The target is the probable RNA 3'-terminal phosphate cyclase-like protein of Arabidopsis thaliana.

Target sequence: MVMMKKMKGSQSFRQRLLLSTLSSTPISIDEIRADETIPGLRPHEVNLLRLLEIVTDDAVVDINETGTRLKYKPGTIVGGKNLVHSCSLSRSIGYYLEPLLLLGLFGKKPLSIRLKGITNDPRDASVDTFRSTTLNIIKRFGVPAEDLELKIEARGVAPNGGGEVLLTVPNIKTLSAVHWVEEGMVKKIRGTTFSTRVTSDFEHSMRFAARGIFNNLLPDVHIFQDHRAGAQAGKSPGYGISLAAETTTGCFISADTTVSCERPDETGELDVEKKERSPAEDTGVEVASWLLQEIEKGGVVDSTHQGLLFLLCALSEQDVSKVRVGTLSPYAVETLRNIKEFLGVKFAIKPDPLTGTVILKCTGSGLINLSRKLS

Starting nanobody, numbered sequentially along the chain: EVQLVESGGGLVQPGRSLTLSCAASGFTFSSYAYGWYRQAPGKQRELVAAISGGSTLYADSVKGRFTISRDNAKNSIYLQMNSLRPEDTALYYCARGHKYYVTYFDYWGQGTQVTVSS

Predicted complex (target, then binder):
């Protein structure tokens, strides 16, 4: 007898599908944007369901005519090689990478998938941040480093995308619990600028401005340029910068942004009234300042990675994980609620008023990949 | 008024141990990182060890021999120096710095002399 978890609204759609699939819990979601002018699921949400059908077997997806109700029975996570998925342009590839990284770990086979779409967009973490920071967080939980990789084959920005990445994820049996409370001190900053279908002078300006911020803080700063031309430049003009700080204890703190002419709203419609273009110098200062703010918040991860950190802790072996973070982001708080609802894992939360950070502890759910095949 | 007061220096024989102390006052102790620097005659001031929260950093020349620690209840920073060598002879300074970066310190004590000699 299968009990279907009943839910309402559009919130946490990505995490609800991720946790439903990992926990083998069928879900029914009603009232998806039912009161909005354009009701129902958005293009990127439907596209995520199509991705789940690619990487799982026997998933059942039932959407009503208006998209305001979804019934989802998760399939078995298979993974596999030579997979290709064209991501919706209403969100970036990063929207799909986050759940896919966790799903791939618990697949029957290792995952190798090519994702096409937007590589860099401010609404989601960039592919650069995934490569510099996100993958390193996952590796702390016992995931083989050489088998977890993201290659940037082409860059693409809003509105027309044209980017492409190759993601490889090993299938594992379990995630290890962690004791990760030591932030360390920042010893170096690394970054990447990119430009597509615009002058590479924007990269020089961003890099120069960001270095101006960091020169008074530490000497070991290196920002690489990634100017793309031809087929690797995607279909729209844009530029951006991604920065990561590495600490003496191996923590990574990141910030990034992208400038493009326009981007689709979540309904998939382009907003042609976009008016603001930030000068490249201001963009460099903005991201550098954001990085400094994330560092000052403390914690072993930046605020945008708190949710992933908690998901990994909750999915890990039945042992205690203990992690230090800065002020909890709204996304992180939402993540803790979803974890409790789907996995039954409750975090003990203890503020540290002397440092302004928060310690979180849990006993992992002990998810075991029973379907795992070695090759 | 921000104050950092070093103590514990002196003359010691090679191979022996010495503990330096630094008392901090006039500011919120937990809001900063701390370090020990040293300056030998004719040489530039060099970082010996730093501590921020529970994280430490050591110069290569002292790794395994020196230990930095702190006592938040006493607003104090310590440098335990074991297996002392003549090359460790220097004026040792306690310094306060930015909580998150290893290279910049904004307040310095007056220093305490350590002399390692037969």
């Amino acid at each position: 007898m299968v009990m279907m978890k009943k839910m309402k609204g559009s919130q946490s759609f990505r995490q609800r599908l991720l946790l439903s699939t990992l926990s083998s819990t069928p879900i029914s979601i009603d009232e998806i944007r039912a009161d909005e002018t354009i009701p129902g699921l958005r293009p990127h949400e439907v596209n995520l369901l199509r991705l789940l059908e690619i990487v799982t077997d026997d998933a059942v997806v039932d959407i009503n005519e208006t998209g305001t109700r979804l019934k989802y029975k998760p399939g078995t996570i298979v993974g596999g090689k030579n997979l290709v998925h064209s991501c919706s342009l209403s969100r970036s590839i990063g929207y799909y990478l986050e759940p896919l990284l966790l799903l791939g770990l618990f697949g029957k086979k290792p995952l190798s998938i090519r994702l096409k779409g937007i590589t860099n967009d401010p609404r989601d973490a960039s592919v650069d941040t995934f490569r510099s920071t996100t993958l390193n967080i996952i590796k702390r939980f016992g995931v083989p480093a050489e088998d977890l990789e993201l290659k940037i084959e082409a860059r693409g920005v809003a509105p027309n995308g044209g980017g492409e990445v190759l993601l490889t994820v090993p299938n594992i049996k379990t995630l290890s619990a962690v004791h990760w409370v030591e932030e360390g001190m920042v010893k170096k900053i690394r970054g990447t600028t990119f430009s597509t279908r615009v002058t590479s002078d924007f990269e020089h300006s961003m890099r120069f401005a960001a270095r101006g911020i960091f020169n008074n803080l530490l000497p070991d700063v290196h920002i690489f340029q990634d100017h793309r031309a031809g087929a690797q430049a995607g279909k729209s003009p844009g530029y951006g910068i991604s920065l990561a700080a590495e600490t003496t204890t191996g923590c990574f703190i990141s910030a990034d942004t992208t400038v493009s002419c326009e981007r689709p709203d979540e309904t998939g419609e382009l907003d042609v009234e976009k008016k603001e273009r930030s000068p490249a110098e201001d963009t460099g200062v903005e991201v550098a300042s954001w990085l400094l703010q994330e560092i000052e918040k403390g914690g072993v991860v930046d605020s945008t990675h708190q949710g992933l950190l908690f998901l990994l802790c909750a999915l890990s072996e039945q042992d205690v994980s203990k992690v230090r973070v800065g002020t909890l982001s709204p996304y992180a708080v939402e993540t803790l609620r979803n974890i409790k609802e789907f996995l039954g894992v409750k975090f003990a939360i203890k503020p540290d008023p002397l440092t302004g950070t928060v310690i979180l502890k849990c006993t992992g759910s002990g998810l075991i990949n029973l379907s795992r095949k070695l090759s | 008024e921000v104050q950092l007061v070093e103590s514990g220096g002196g003359l010691v024989q090679p191979g022996r141990s010495l503990t330096l102390s630094c008392a901090a006052s006039g500011f919120t102790f937990s809001s900063y990182a701390y370090g020990w620097y040293r300056q030998a005659p004719g040489k530039q001031r060099e970082l010996v060890a730093a501590i921020s929260g529970g994280s430490t950093l050591y110069a290569d020349s002292v790794k395994g021999r020196f230990t930095i620690s702190r006592d938040n209840a006493k607003n104090s920073i310590y440098l335990q120096m074991n297996s002392l060598r003549p090359e460790d002879t220097a004026l040792y300074y306690c310094a306060r710095g930015h909580k998150y970066y290893v290279t910049y310190f904004d307040y310095w004590g007056q220093g305490t002399q350590v002399t390692v000699s037969s």

All structures and binding effects here are computed rather than measured, and may be mistaken.

The first step is Y101W, in the binder's CDR3. In this variant, predicted recognition of the target is better, and it becomes the baseline. Tryptophan offers a larger, more hydrophobic ring system than tyrosine, but neither design can be placed reliably on the target, so no contact accounts for the gain.

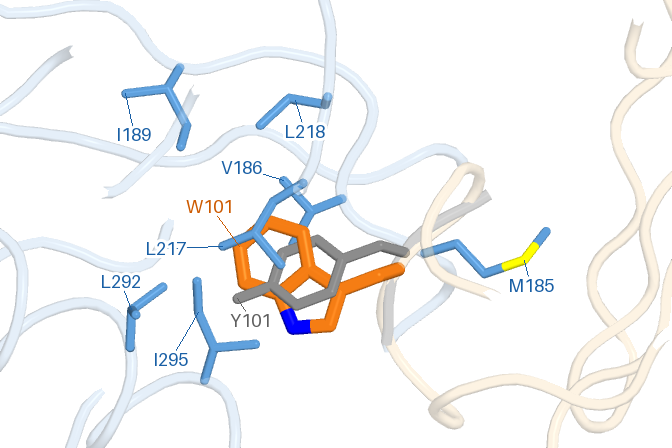
Y101W, with the old side chain in gray, the new one in orange and target residues, including Val186, Leu217 and Ile295, in blue. Here and below, any dashes link polar atoms that lie close in one sampled model; the text follows the consensus of the predictions, so the two can differ.

For the W101I variant, the predicted strength of binding shrinks, so Trp101 stays. Isoleucine is hydrophobic but smaller and branched. The position may prefer an aromatic ring, though the binding mode is still unresolved.

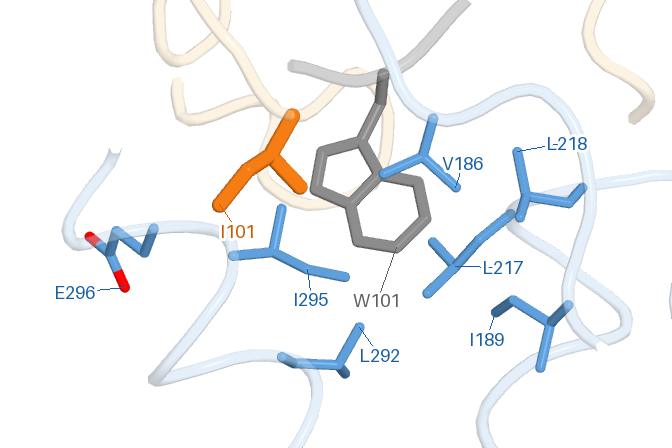
W101I, with target residues Val186, Leu217, Leu292 and Ile295.

Swap in W101F/V102I and the nanobody ends up a weaker binder in the prediction. These CDR3 substitutions shrink the ring at 101 and enlarge its aliphatic neighbor. With no dependable pose and two changes at once, neither can be blamed, and both are dropped.

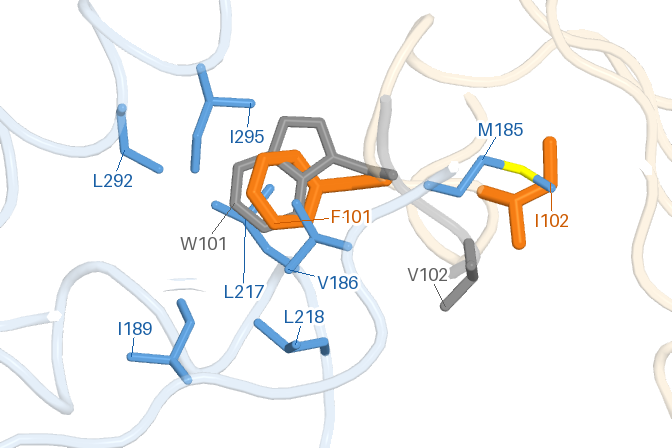
W101F/V102I, with target residues Met185, Val186, Leu217 and Leu218.

The L57Y/H98R/W101F variant is predicted to associate more readily than the baseline, and replaces it. A well-defined pose now emerges. Binder Phe101 rests against target Val186, Leu217, Leu292 and Ile295, an aliphatic patch well suited to a nonpolar ring. Arg98, also in CDR3, forms a salt bridge with target Glu296, while Tyr57 in CDR2 only grazes target Met185. The CDR3 contacts look the more substantial, but the gain belongs to the set.

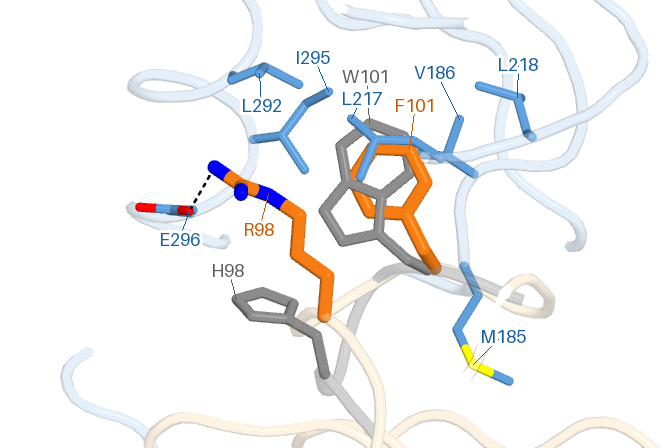
H98R/W101F, with target residues Val186, Leu217, Leu292, Ile295 and Glu296.

The Y57L/Y100R/Y104E variant probably loses predicted affinity and is not kept. In CDR3, Tyr100 hydrogen bonds to target Glu183 and lies against Glu183, Ile295, Glu296 and Gly298. Arginine keeps the main-chain hydrogen bond to target Val186 and bonds to nearby backbone, but gives up the packing on Glu296 and Gly298. Binder Glu104 retains target Leu217 but not Asn216, and binder Leu57 meets target Thr248. This step alone cannot separate these effects.

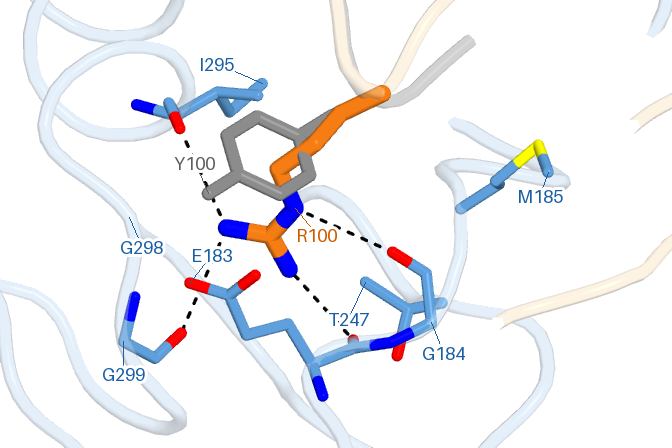
Y100R, with target residues Glu183, Gly184, Ile295 and Gly299.

Grafting A50M/T56L onto the baseline leaves its modelled grip on the target about unchanged, and neither CDR2 substitution is carried forward. Binder Met50 touches target Met185 as alanine does, while Leu56 loses threonine's faint contact with it. Elsewhere, binder Asn72 and Thr103 gain hydrogen bonds to the backbone of target Leu354 and Leu218, respectively, but Arg98 loses its salt bridge and Tyr104 leaves target Leu217. The gains and losses may cancel.

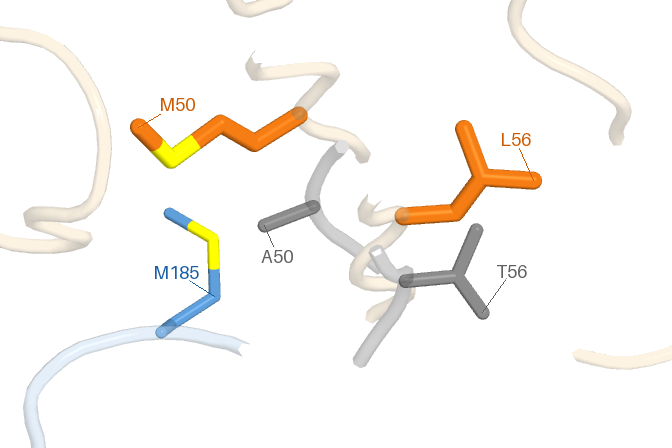
A50M/T56L, with target residue Met185.

In the Y57L/Y104E variant, predicted recognition of the target is better, making it the new baseline. The contacts do not show why: binder residue 57 still just brushes target Met185, and Glu104 lies against target Asn216 and Leu217 as tyrosine does. However, this variant differs from Y57L/Y100R/Y104E only at position 100. That points to Y100R as the earlier liability, perhaps because arginine cannot reproduce the ring's packing.

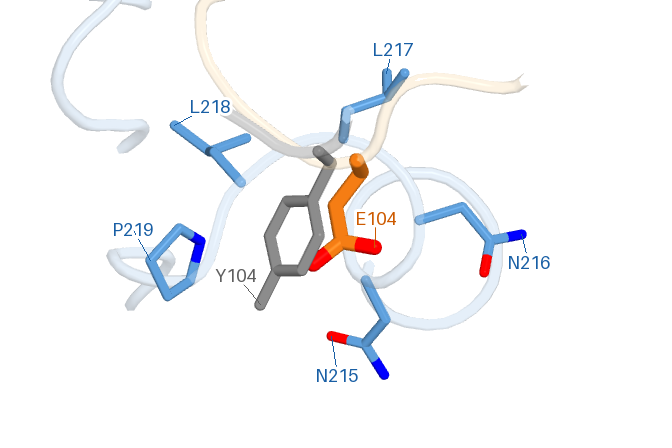
Y104E, with target residues Asn216, Leu217, Leu218 and Pro219.

For the S52W/Y100N/V102M variant, the computed strength of binding shrinks sharply, and the baseline stands. The binder no longer has a reliable placement. In the baseline, Ser52 of CDR2 and Val102 both sit against target Met185, while Tyr100 links target Glu183 to the region around Ile295. Bulkier side chains may crowd Met185, and asparagine may be too short to replace the tyrosine, but neither explanation is tested alone.

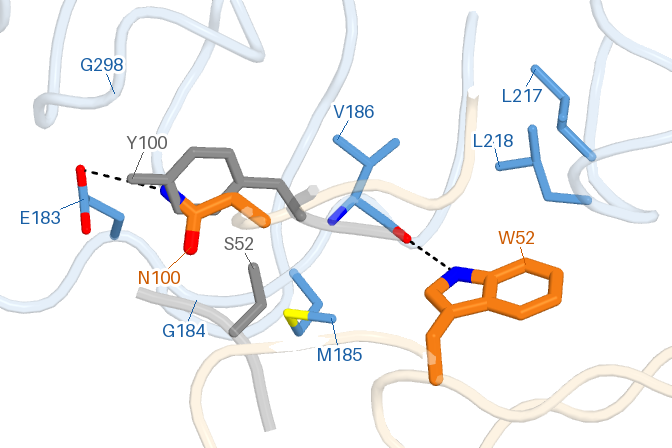
S52W/Y100N, with target residues Glu183, Gly184, Met185 and Val186.

Swap in G53R/K63Q/E104Y and the nanobody is predicted to end up a stronger binder, so all three substitutions are kept. Where CDR2 Gly53 hardly reaches target Thr355, arginine forms salt bridges with target Glu182 and Glu183 and a hydrogen bond to the Val181 backbone. It also presses on Thr355 and on the like-charged target Arg324. The restored Tyr104 extends its coverage from target Asn216 and Leu217 to Leu218 and Pro219, a good match for a broad ring. Framework position 63 makes no lasting contact, while binder Ser30 gains a hydrogen bond to the backbone of target Leu354.

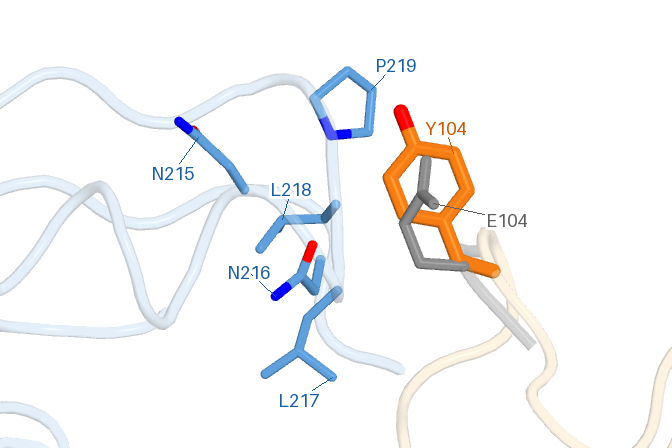
E104Y, with target residues Asn216, Leu217, Leu218 and Pro219.

The S52T/R53G/Q63K variant is expected to associate slightly more readily than the baseline, and takes its place. Returning to glycine removes all of Arg53's contacts, so its salt bridges appear dispensable, possibly offset by repulsion from target Arg324. Binder Thr52 brings an extra methyl group to a position already touching target Met185, and Leu57 now settles on that methionine too. Binder Arg98 loses contact with target Leu292, and position 63 remains out of contact.

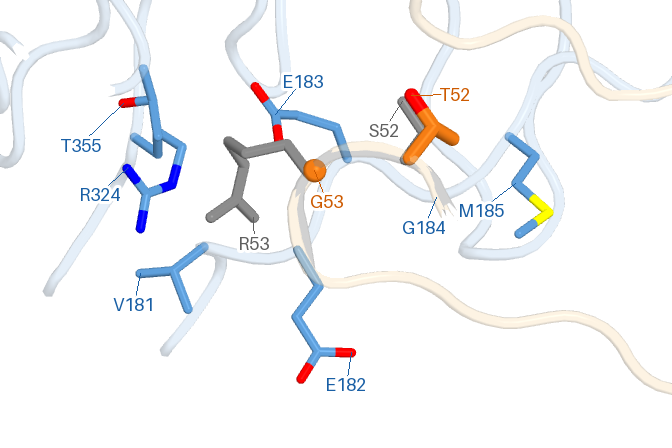
S52T/R53G, with target residues Glu182, Glu183, Met185 and Arg324.

The T52A/L57I variant loses a great deal of predicted affinity and is set aside. Both CDR2 positions touch target Met185 before and after, so the contacts leave the drop unexplained. Alanine lacks threonine's hydroxyl and some of its bulk, while isoleucine branches closer to the backbone than leucine. Either could disturb the local fit.

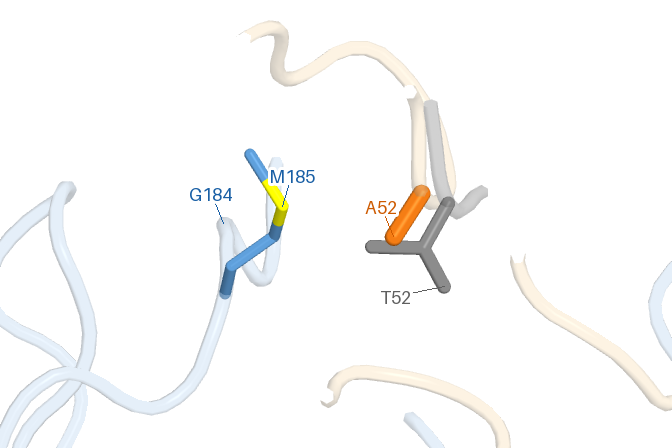
T52A, with target residues Gly184 and Met185.

Grafting L57I/F105M/Y107V onto the baseline leaves its predicted grip much the same, and the baseline is retained. Ile57 maintains the contact with target Met185, and CDR3 positions 105 and 107 have no stable target partner in either form. Binder Ala50 replaces Ser55 against Met185, and Thr103 trades packing on target Leu218 for a hydrogen bond to the Leu217 backbone. In this combination, at least, Ile57 is tolerated.

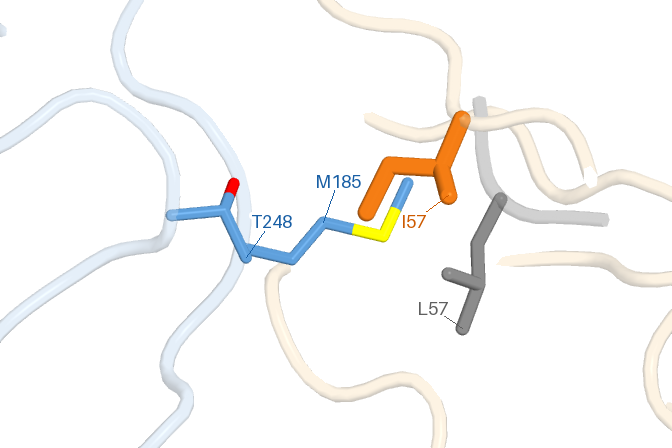
L57I, with target residues Met185 and Thr248.

In the S30N/T52S variant, predicted recognition of the target is essentially intact, and the baseline does not change. Asn30 in CDR1 hydrogen bonds to the backbone of target Leu354 just as serine does, and Ser52 still meets target Met185. Binder Leu57 slips off Met185, while Tyr104 adds target Asn215. Either small hydroxyl side chain seems workable at position 52.

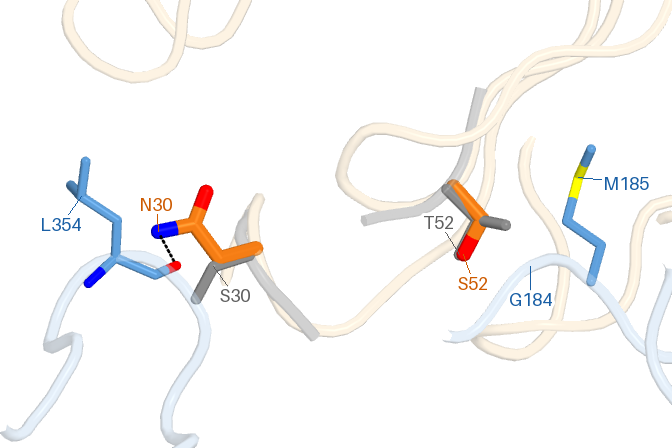
S30N/T52S, with target residues Gly184, Met185 and Leu354.

For the L57I/T103P/Y107S variant, the modelled strength of binding shrinks, and the set is discarded. Thr103 in CDR3 lies against target Leu218 and Pro219, whereas proline holds no steady contact. Proline also restricts the backbone and removes its amide hydrogen, which may reshape the loop. Binder Ile57 stays on target Met185 and position 107 stays out of contact, though either substitution could contribute.

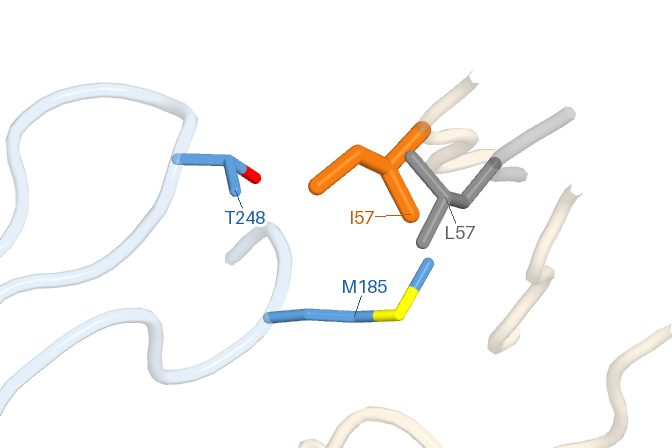
L57I, with target residues Met185 and Thr248.

Swap in L57I/T103D and the nanobody ends up a far weaker binder by prediction, so the baseline holds. Its pose becomes uncertain, leaving nothing trustworthy to compare with Leu57 on target Met185 or Thr103 on target Leu218 and Pro219. The pair alters branching in CDR2 and adds a negative charge in CDR3, and this step cannot tell which matters.

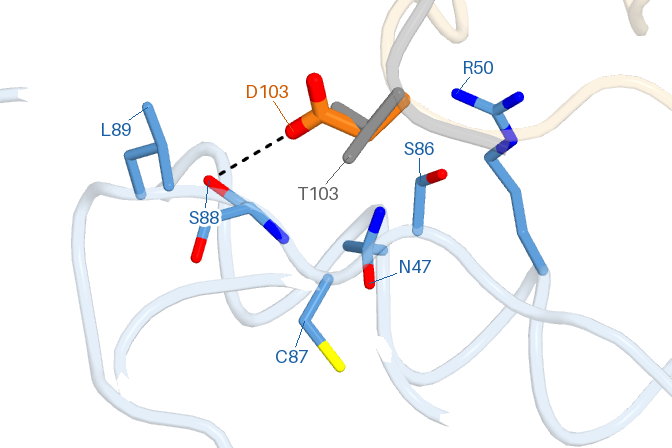
T103D, with the old binder laid onto the new pose and target residues Asn47, Arg50 and Ser86 to Leu89.

The variant with T103D alone is predicted to associate more readily than the baseline, and is kept. Asp103 lies against target Leu218 and Pro219 as threonine does, and binder Arg98 regains target Leu292. No new salt bridge appears, so any benefit of the charge itself is unexplained. Only Leu57 distinguishes this variant from the previous one, making L57I very costly alongside Asp103. That also cautions against blaming the earlier losses solely on T52A or T103P, each of which came with L57I.

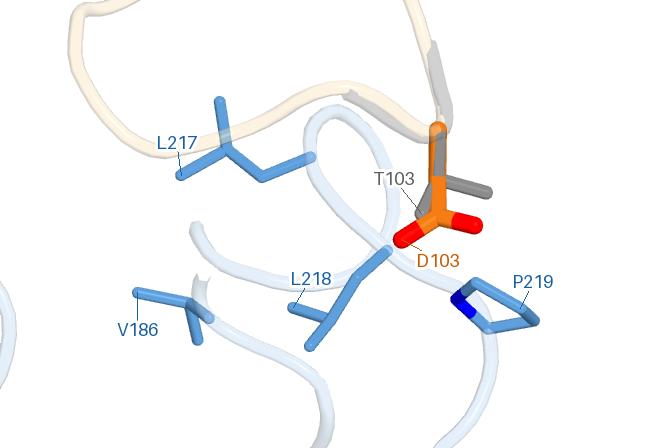
T103D, with target residues Val186, Leu217, Leu218 and Pro219.

This is the best design overall. It carries S52T/H98R/Y101F/T103D relative to the start and is predicted to bind far better, with a confidently modelled interface.

Final sequence: EVQLVESGGGLVQPGRSLTLSCAASGFTFSSYAYGWYRQAPGKQRELVAAITGGSTLYADSVKGRFTISRDNAKNSIYLQMNSLRPEDTALYYCARGRKYFVDYFDYWGQGTQVTVSS

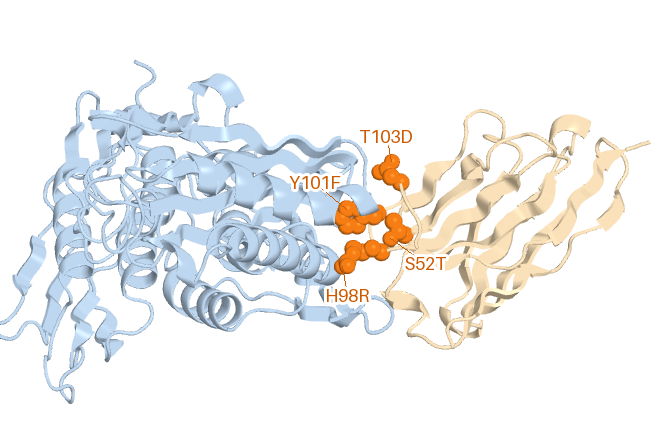
The whole final complex, with the target in pale blue, the binder in pale orange and side chains that differ from the start as orange spheres.

The predictions favor a binder whose CDR3 presents aromatic side chains to a largely hydrophobic surface of helices and loops. Phe101 sits among target Val186, Leu217, Leu218, Leu292 and Ile295. Tyr100 combines ring packing with a hydrogen bond to target Glu183 and a main-chain bond to Val186. Tyr104 covers target Asn216 through Pro219, although glutamate there also features in an improved design. Around these, binder Arg98 ends up packing on target Leu217 and Leu292, Lys99 hydrogen bonds to the backbone of target Thr355, and aspartate is preferred to threonine at 103 when position 57 is leucine.

The other focus is target Met185, surrounded by binder Thr52, Ser55, Leu57 and Val102. Here the predictions favor threonine or serine at 52 and leucine at 57, while salt bridges from position 53 appear unnecessary. They argue against replacing Tyr100 with arginine and against pairing Ile57 with Asp103. Tryptophan or alanine at 52, asparagine at 100, larger side chains at 102 and proline at 103 also look best avoided, though each appears only in combination with other substitutions.